# Mutational analysis of a minibinder against an HDIG-domain protein

The target was a putative nucleotidyltransferase with an HDIG domain, from Eubacteriales: MSSKYEVNQEIKAGVMASMPIIGEINDVKLRDKVLDAWALTLEENEFKRMEEIPGLPVLGEYCSQPKHITAVTKMVLGMVECMNEALEEPLKLDRDLLLACAICHDLGNPYEYNIRKRKRWEEHPSKEGYPCLRHTFYGAHIALTVGLPEAVAHACACHSPEGQFVERSLGTTILYHVDDAFWKILRSAYEIS

The starting design was a 63-residue minibinder: SREEELRAMVRAAIHVLRKIENPKFLRAFGELYGGYIARYLARVLESDPELRREFEEALARAR

Predicted complex (target, then binder):
């Protein structure tokens, strides 16, 4: 059964243009669902283009959302490559699924970083929460809405510190450490606390 | 409207709680977000008994 949702095709084309790495997913149906997921989360949260979203709100001047995702995805693939060269048995990972997890991990960021909602939350944090819901929750919701595999929803939900309370999948373990490393390296390089 | 946004978030939570199949993931999700959602969305849940019932049924899967 297909999920009930609609996708803005202009936004969807823009997602592909912003993150050509999505094209490395060979499974056509999986690739299309990744595009649908990003287009849906952008439109629901009043964005038209990936570049409108910072990689992280306080660090947006250093890295945009599509650049962050592309970099993390490449680093995940590189980490697997390096580990497999060192190991007698390669890590047991589905490459397409790993790509989908890495590309989709921040699906909830358009919700969490929506300008209008953030302003409301910042003004009334005890009433609203700050944020009202974390991107991990919203990302999992979007992934499941478009019919992405549960492994992708798990990566959305568990790639951040919240995942410390769950047994992360192997793919999400790699993703968490790469994502954390990306921001820690950036903060160190630019001397940001 | 704000109330429409809050109802949408409750429905998103119900959707996730219904769709997760891995029981450890479901339980962790329910514990992590169930109380958080109930705290910040209590007004919506109190004003909409049908939505509250659906949420409580969905959350019960996580126990």
């Amino acid at each position: 059964m297909s999920s009930k949702y609609e996708v803005n095709q202009e936004i969807k084309a823009g997602v592909m243009a912003s993150m050509p790495i999505i094209g490395e997913i060979n499974d056509v149906k999986l690739r299309d669902k990744v595009l649908d997921a990003w287009a849906l989360t952008l439109e629901e949260n009043e964005f038209k283009r990936m570049e409108e979203i910072p990689g992280l709100p306080v660090l947006g001047e250093y890295c945009s959302q599509p650049k962050h995702i592309t970099a993390v995805t490449k680093m995940v693939l590189g980490m697997v490559e390096c580990m497999n060269e060192a190991l007698e048995e390669p890590l047991k990972l589905d490459r397409d699924l790993l790509l989908a997890c890495a590309i989709c991990h921040d699906l909830g960021n358009p919700y969490e970083y929506n300008i209008r909602k953030r302003k409301r939350w910042e003004e009334h944090p005890s009433k609203e929460g700050y944020p009202c819901l974390r991107h991990t929750f919203y990302g999992a919701h979007i992934a499941l809405t478009v019919g992405l595999p549960e492994a992708v929803a798990h990566a959305c939900a568990c790639h951040s510190p919240e995942g410390q309370f769950v047994e992360r999948s192997l793919g999400t373990t790699i993703l968490y450490h790469v994502d954390d490393a990306f921001w820690k390296i950036l903060r160190s390089a630019y001397e940001i606390s | 409207s704000r109330e429409e946004e809050l109802r949408a978030m409750v429905r998103a939570a119900i959707h996730v709680l219904r769709k997760i199949e891995n029981p450890k993931f479901l339980r962790a999700f329910g514990e992590l977000y169930g109380g958080y959602i109930a705290r910040y969305l209590a007004r919506v849940l109190e004003s909409d008994p049908e939505l509250r019932r659906e949420f409580e049924e969905a959350l019960a899967r996580a126990r």

The site centred on a target helix bearing F137, Y138, H141 and L144. Binder helix 1 lay against these residues and reached the charged area around target R120. The following loop met target E150, and helix 2 covered both the A153 to C158 surface and the loop around target C132. Below, residues numbered above 100 belong to the target and the rest to the binder. All structures and binding outcomes were computed, not measured.

## Trial 1

Next to the starting design, the first incumbent, the variant with E5->K, K19->R, I20->S and E21->P was predicted to bind worse. It could not be placed reliably on the target. E5 had formed salt bridges with R116 and R120, so lysine plausibly replaced attraction with repulsion. Proline may also have disturbed the backbone hydrogen bond from position 21 to E150.

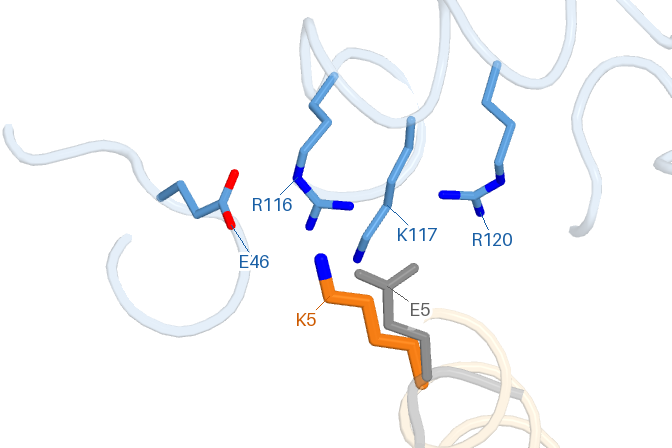
E5->K is overlaid on the earlier pose near target R116, K117 and R120, with the old side chain gray, the new one orange and target residues blue. Each close-up shows one of several predicted models, with close polar atoms joined by dashes; the text goes by what most predictions agree on, which may be fewer bonds.

## Trial 2

The binder with M9->W and Y40->S was expected to bind less avidly than the incumbent. M9 had rested against Y111, L133 and Y138, where tryptophan may have been too bulky, and serine removed the ring that had met G129. The variant's position was too uncertain to check either explanation.

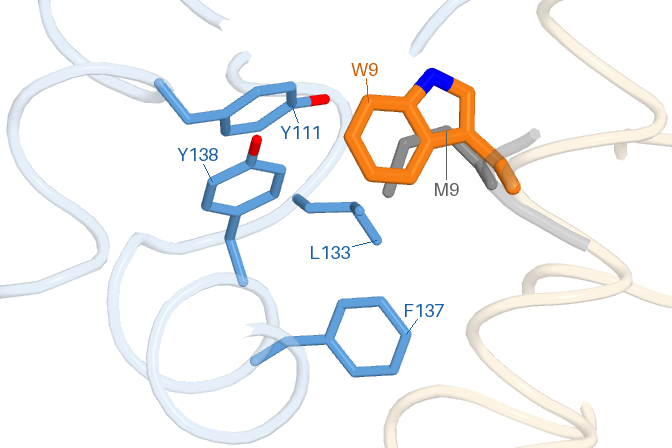
M9->W is shown with target Y111, L133, F137 and Y138.

## Trial 3

Versus the incumbent, the combination of R2->Y, A13->Y, E21->K and F25->G was computed to bind worse. No dependable complex emerged. Glycine removed a ring that had spanned E150, A153, H154, A157 and C158, a likely cost. Tyrosine at 13 may also have crowded F137, and R2 could no longer supply its salt bridge to E128.

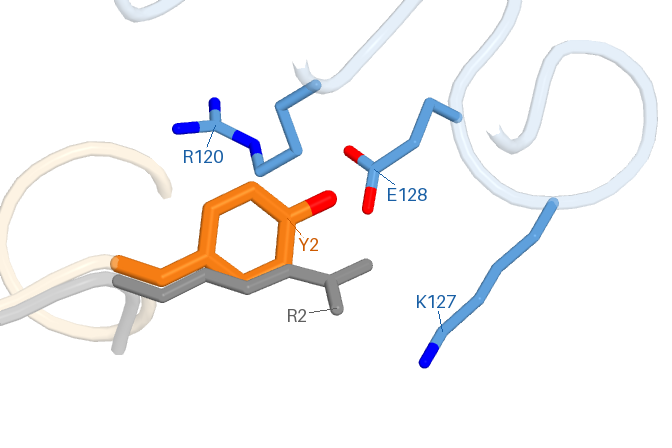
R2->Y is overlaid on the earlier pose beside target R120, K127 and E128.

## Trial 4

Next to the incumbent, the variant with A12->Y, V16->I, L32->K and I37->L was predicted to bind worse. A12, V16 and I37 had together covered F137, H141 and L144, while L32 met E162. A large ring or a new charge may have fitted poorly around this largely nonpolar surface, but the new contacts were unresolved.

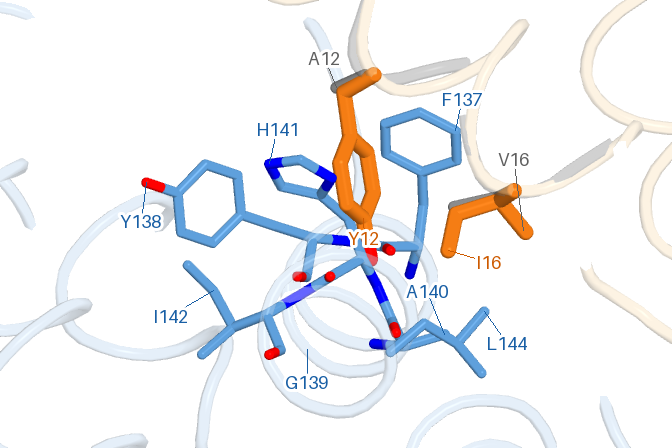
A12->Y and V16->I are overlaid on the earlier pose near target F137, H141 and L144.

## Trial 5

The binder with A13->P, I20->Q, A28->E and Y33->F was expected to bind less avidly than the incumbent. Its placement was uncertain. Proline probably strained helix 1 where A13 had touched F137. Glutamate added charge where A28 had met the nonpolar V166, and phenylalanine lacked the hydroxyl available to Y33 for bonding to T136.

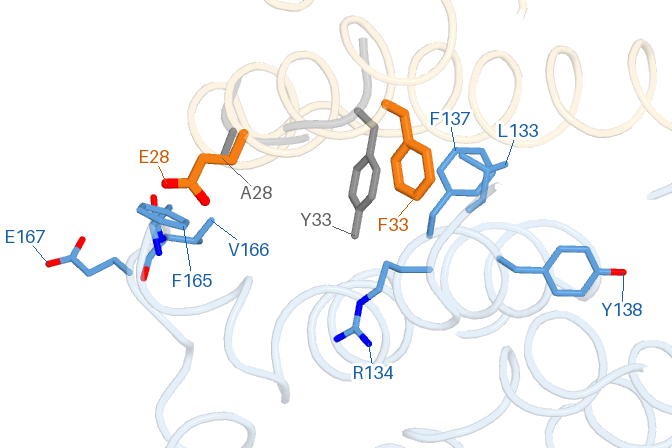
Y33->F and A28->E are overlaid on the earlier pose near target F137, F165 and V166.

## Trial 6

Versus the incumbent, E21->A with Y40->F gave weaker predicted binding. E21 had bonded to E150 through backbone, and Y40 had leaned on G129. Both interactions could in principle have survived, and alanine removed a charge repelled by E150, yet no well-defined complex formed. The contacts did not explain this result.

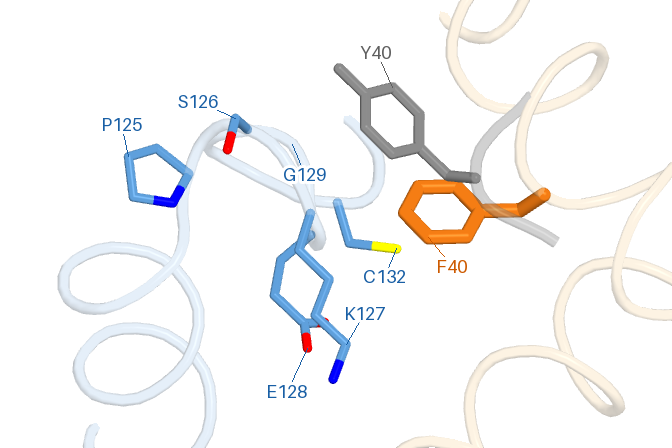
Y40->F is overlaid on the earlier pose near target E128, G129 and C132.

## Trial 7

Next to the incumbent, the variant with R2->Y, E5->D, M9->Q and A12->I was predicted to bind far better, and it became the new incumbent. R2 had paired with E128 but sat near the like charges of R120 and K127. The neutral Y2 instead lay against R120, H124 and E128. D5 kept the R120 salt bridge, though not the one to R116.

Q9 gave up methionine's contacts with Y111 and Y138 but stayed on L133 and hydrogen-bonded to its backbone. I12 added Y138 to the F137 and H141 contacts made by alanine. Reduced repulsion, a new hydrogen bond and fuller packing may all have contributed.

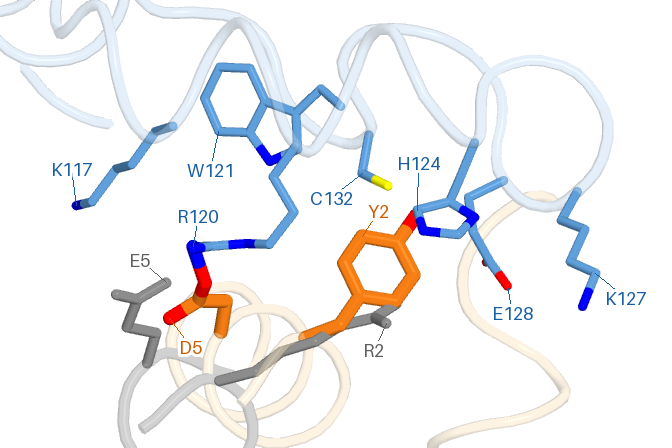
R2->Y and E5->D are shown with target R120, H124, K127 and E128.

## Trial 8

The binder with A28->G and Y33->L was expected to bind more avidly than the incumbent, and both mutations were retained. G28 only grazed F165 and V166, whereas alanine had rested on V166. L33 stayed on F137 but lost tyrosine's hydrogen bonds to T136 and the A157 backbone.

Elsewhere, D5 gained a hydrogen bond to W121, V16 reached A140 and L32 reached F137, while Y2 left E128 and A13 left F137. The smaller side chains may have let the helices settle more favorably.

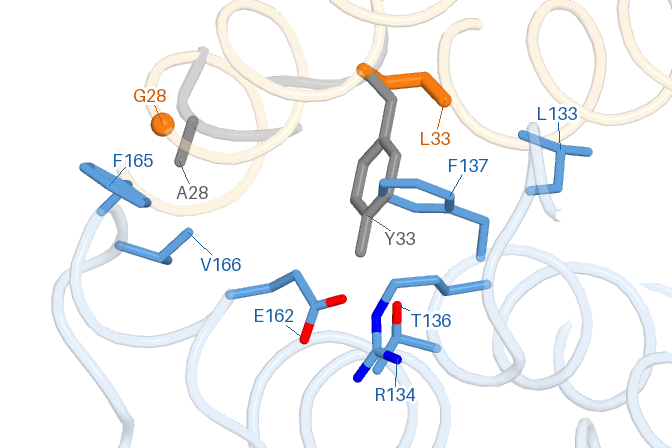
Y33->L and A28->G are shown with target T136, F137, F165 and V166.

## Trial 9

Versus the incumbent, V16->F with E21->P was computed to bind far worse. V16 had nestled against A140, H141 and L144, probably leaving too little room for a phenyl ring. Proline may also have distorted the loop at E150. Without a credible complex, neither effect could be confirmed.

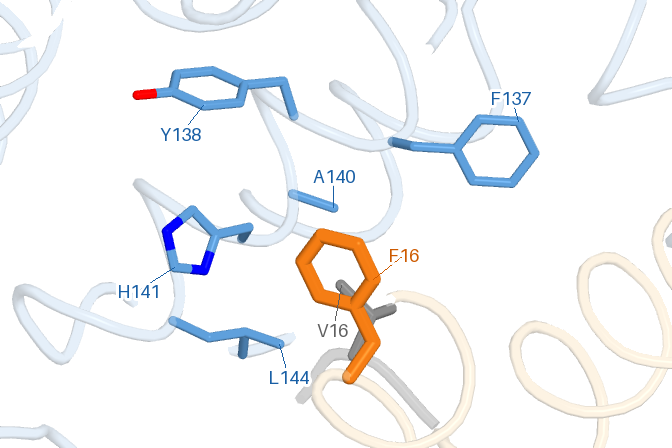
V16->F is shown with target A140, H141 and L144.

## Trial 10

Next to the incumbent, the variant with D5->M and V16->S was predicted to bind far worse. It had no clear binding mode. Methionine could not reproduce the D5 salt bridge to R120 or hydrogen bond to W121, and the small, polar serine was presumably a poor cover for A140, H141 and L144.

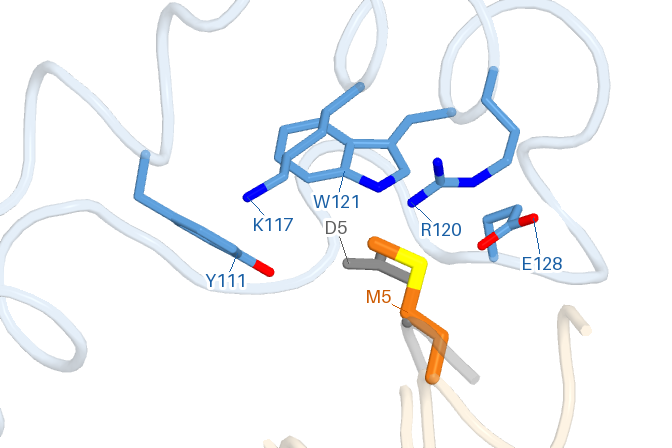
D5->M is shown with target K117, R120 and W121.

## Trial 11

The binder with Y2->L, D5->F, I12->V and E21->D was expected to bind far less avidly than the incumbent. Y2 had contacted W121 and H124 and bonded to the S126 backbone, while D5 held R120 and W121. Losing both polar groups, and shortening I12 against L133, Y138 and H141, may have loosened helix 1. The new arrangement, including the loop at E150, remained undefined.

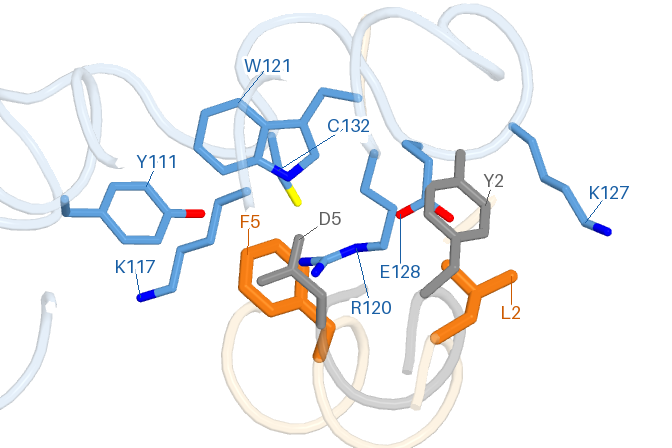
Y2->L and D5->F are shown with target R120, W121 and E128.

## Trial 12

Versus the incumbent, V16->I with F29->L gave stronger predicted binding, and the pair was carried forward. I16 kept H141 and L144 and exchanged A140 for F137. L29 stayed on F137 but no longer reached A157. L6 gained contact with W121, and I20 with L144 and E150.

This packing apparently outweighed the loss of the hydrogen bonds to S126 and W121 and of the L32 contact with E162. V16->I had also been in the unsuccessful trial 4, suggesting that the accompanying residues mattered.

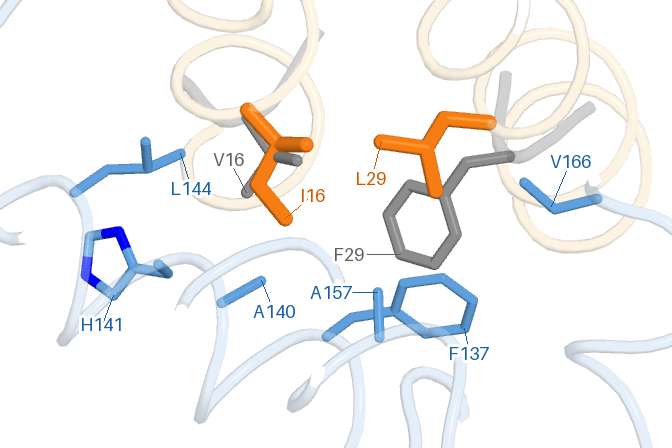
V16->I and F29->L are shown with target F137, H141, L144 and A157.

## Trial 13

Next to the incumbent, the variant with A8->E and I20->V was predicted to bind about equally well, and it was not adopted. Position 8, previously without a stable partner, formed a salt bridge with K117. The shorter V20 kept E150 but lost L144, while Y36 left F137 and L41 left C132. The new ion pair may have offset the reduced packing.

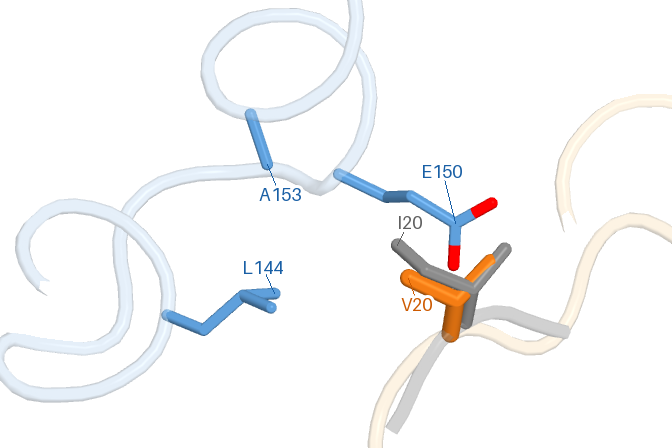
I20->V is shown with target L144, E150 and A153.

## Trial 14

The binder with D5->P and N22->D was expected to bind about as avidly as the incumbent, which was kept. P5 lost R120 and W121 and only brushed the S126 to G129 loop, while D22 preserved the backbone bond to E150. Y2 and L6 also left W121, but L6 met G129, and Q9 bonded to the G129 and P131 backbones. The start of helix 1 appeared to have found a comparable alternative footing.

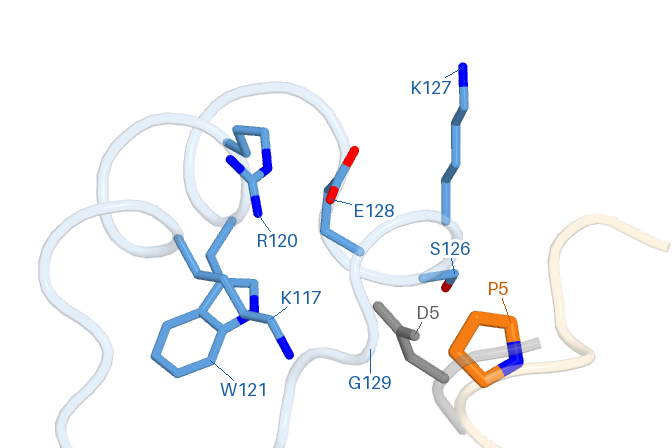
D5->P is shown with target R120, W121 and S126 to G129.

## Trial 15

Versus the incumbent, E21->D with F25->Y was computed to bind worse. D21 kept its backbone bond but brought its negative charge close to E150. Y25 retained E150 and H154 but traded A153, A157 and C158 for A151 and S169, suggesting that the hydroxyl did not suit the original nonpolar seat. Despite some gains elsewhere, Y2, D5 and L6 all lost their packing against W121.

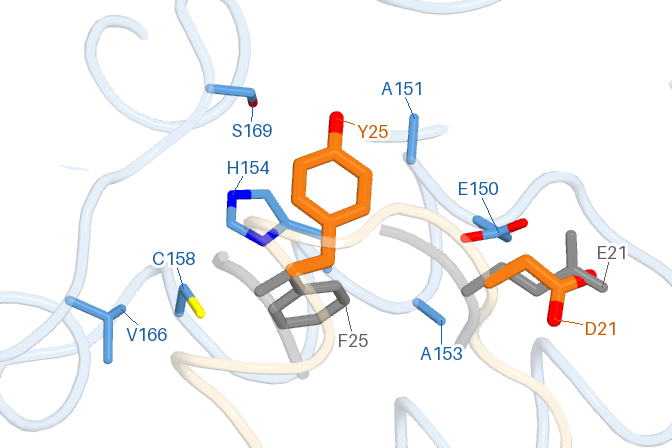
F25->Y and E21->D are shown with target E150, A151, H154 and S169.

## Trial 16

Next to the incumbent, the variant with I12->F and L41->I was predicted to bind worse. F12 kept Y138 and H141 but exchanged L133 for Y111, and I41 lost C132 and scarcely reached G129. L29 and Y36 both left F137, and L6 left W121. The larger ring or the altered branching may have displaced these neighbours.

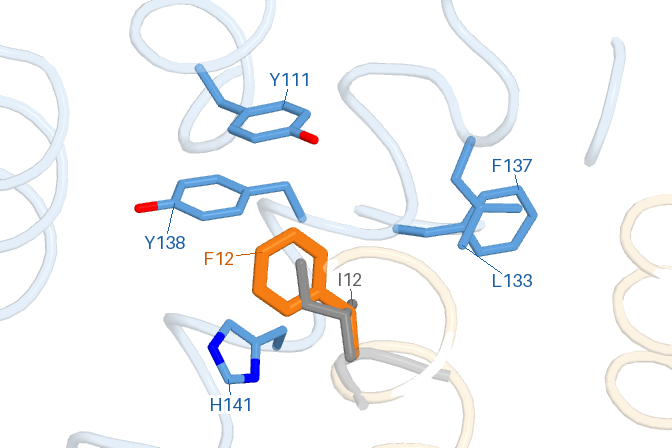
I12->F is shown with target Y111, L133, Y138 and H141.

## Trial 17

The binder with S1->G, R18->A, E21->R and K24->R was expected to bind far less avidly than the incumbent. No trustworthy placement was found. S1 and R18 had made little or no contact, whereas E21 had bonded to E150 through backbone and K24 had paired with E167. Arginine could in principle do either, so the contacts left the loss unexplained.

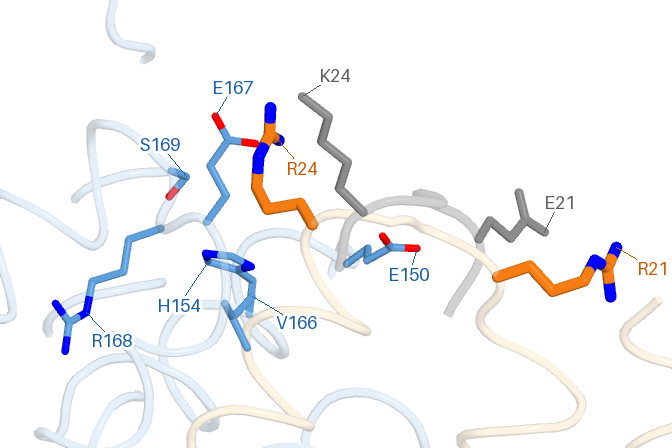
K24->R and E21->R are overlaid on the earlier pose near target E150 and E167.

## Trial 18

Versus the incumbent, K19->S with F25->G gave far weaker predicted binding. S19 still touched L144, but G25 retained none of the ring's contacts between E150 and C158. L26 moved onto E150 and H154, and L29 onto A157, while I20 lost its packing and K24 its salt bridge. Removal of the ring was the likelier cause, although it was not tested alone.

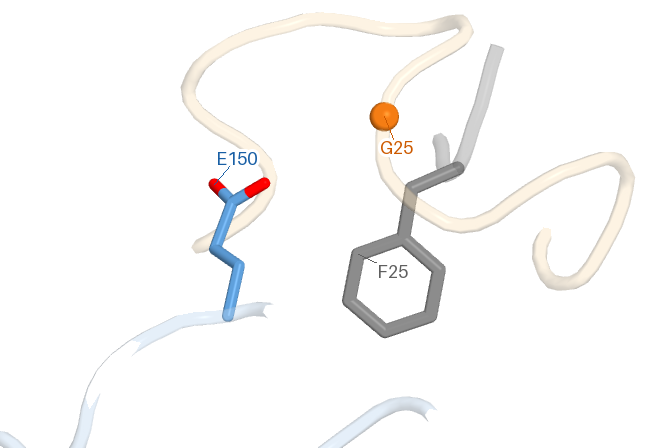
F25->G is shown near target E150, with the old binder overlaid on the new pose.

## Final design and target preferences

The best design came from trial 12 and was predicted, with a confidently modelled interface, to bind far better than the start. It carried R2->Y, E5->D, M9->Q, A12->I, V16->I, A28->G, F29->L and Y33->L.

Final sequence: SYEEDLRAQVRIAIHILRKIENPKFLRGLGELLGGYIARYLARVLESDPELRREFEEALARAR

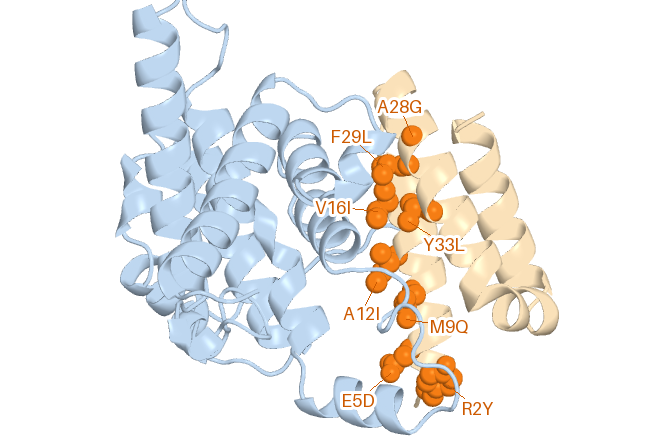
The final complex is shown with the target pale blue, the binder pale orange and the side chains that differ from the start as orange spheres.

Because mutations were always combined, preferences at single positions remained inferences. At the centre, the predictions favored medium-sized aliphatic side chains: I12 and I16 along target L133, F137, Y138, H141 and L144, and leucines at 29, 32 and 33 around F137. Beside these, they favored phenylalanine at 25 against A153, H154, A157 and C158.

At the edges, the favored design used an uncharged aromatic at 2 near R120, W121 and H124, and glutamine at 9 to bond with the C132 and L133 backbones. Aspartate at 5 paired with R120, although a proline variant fared similarly. H15 bonded to H141, K24 paired with E167, and Y36, Y40 and L41 covered the loop around C132.

The predictions disfavored variants with aromatics at 12, phenylalanine or serine at 16, and glycine or tyrosine at 25. Every variant that replaced E21 also fared worse, which argued for preserving the loop whose backbone bonds held target E150.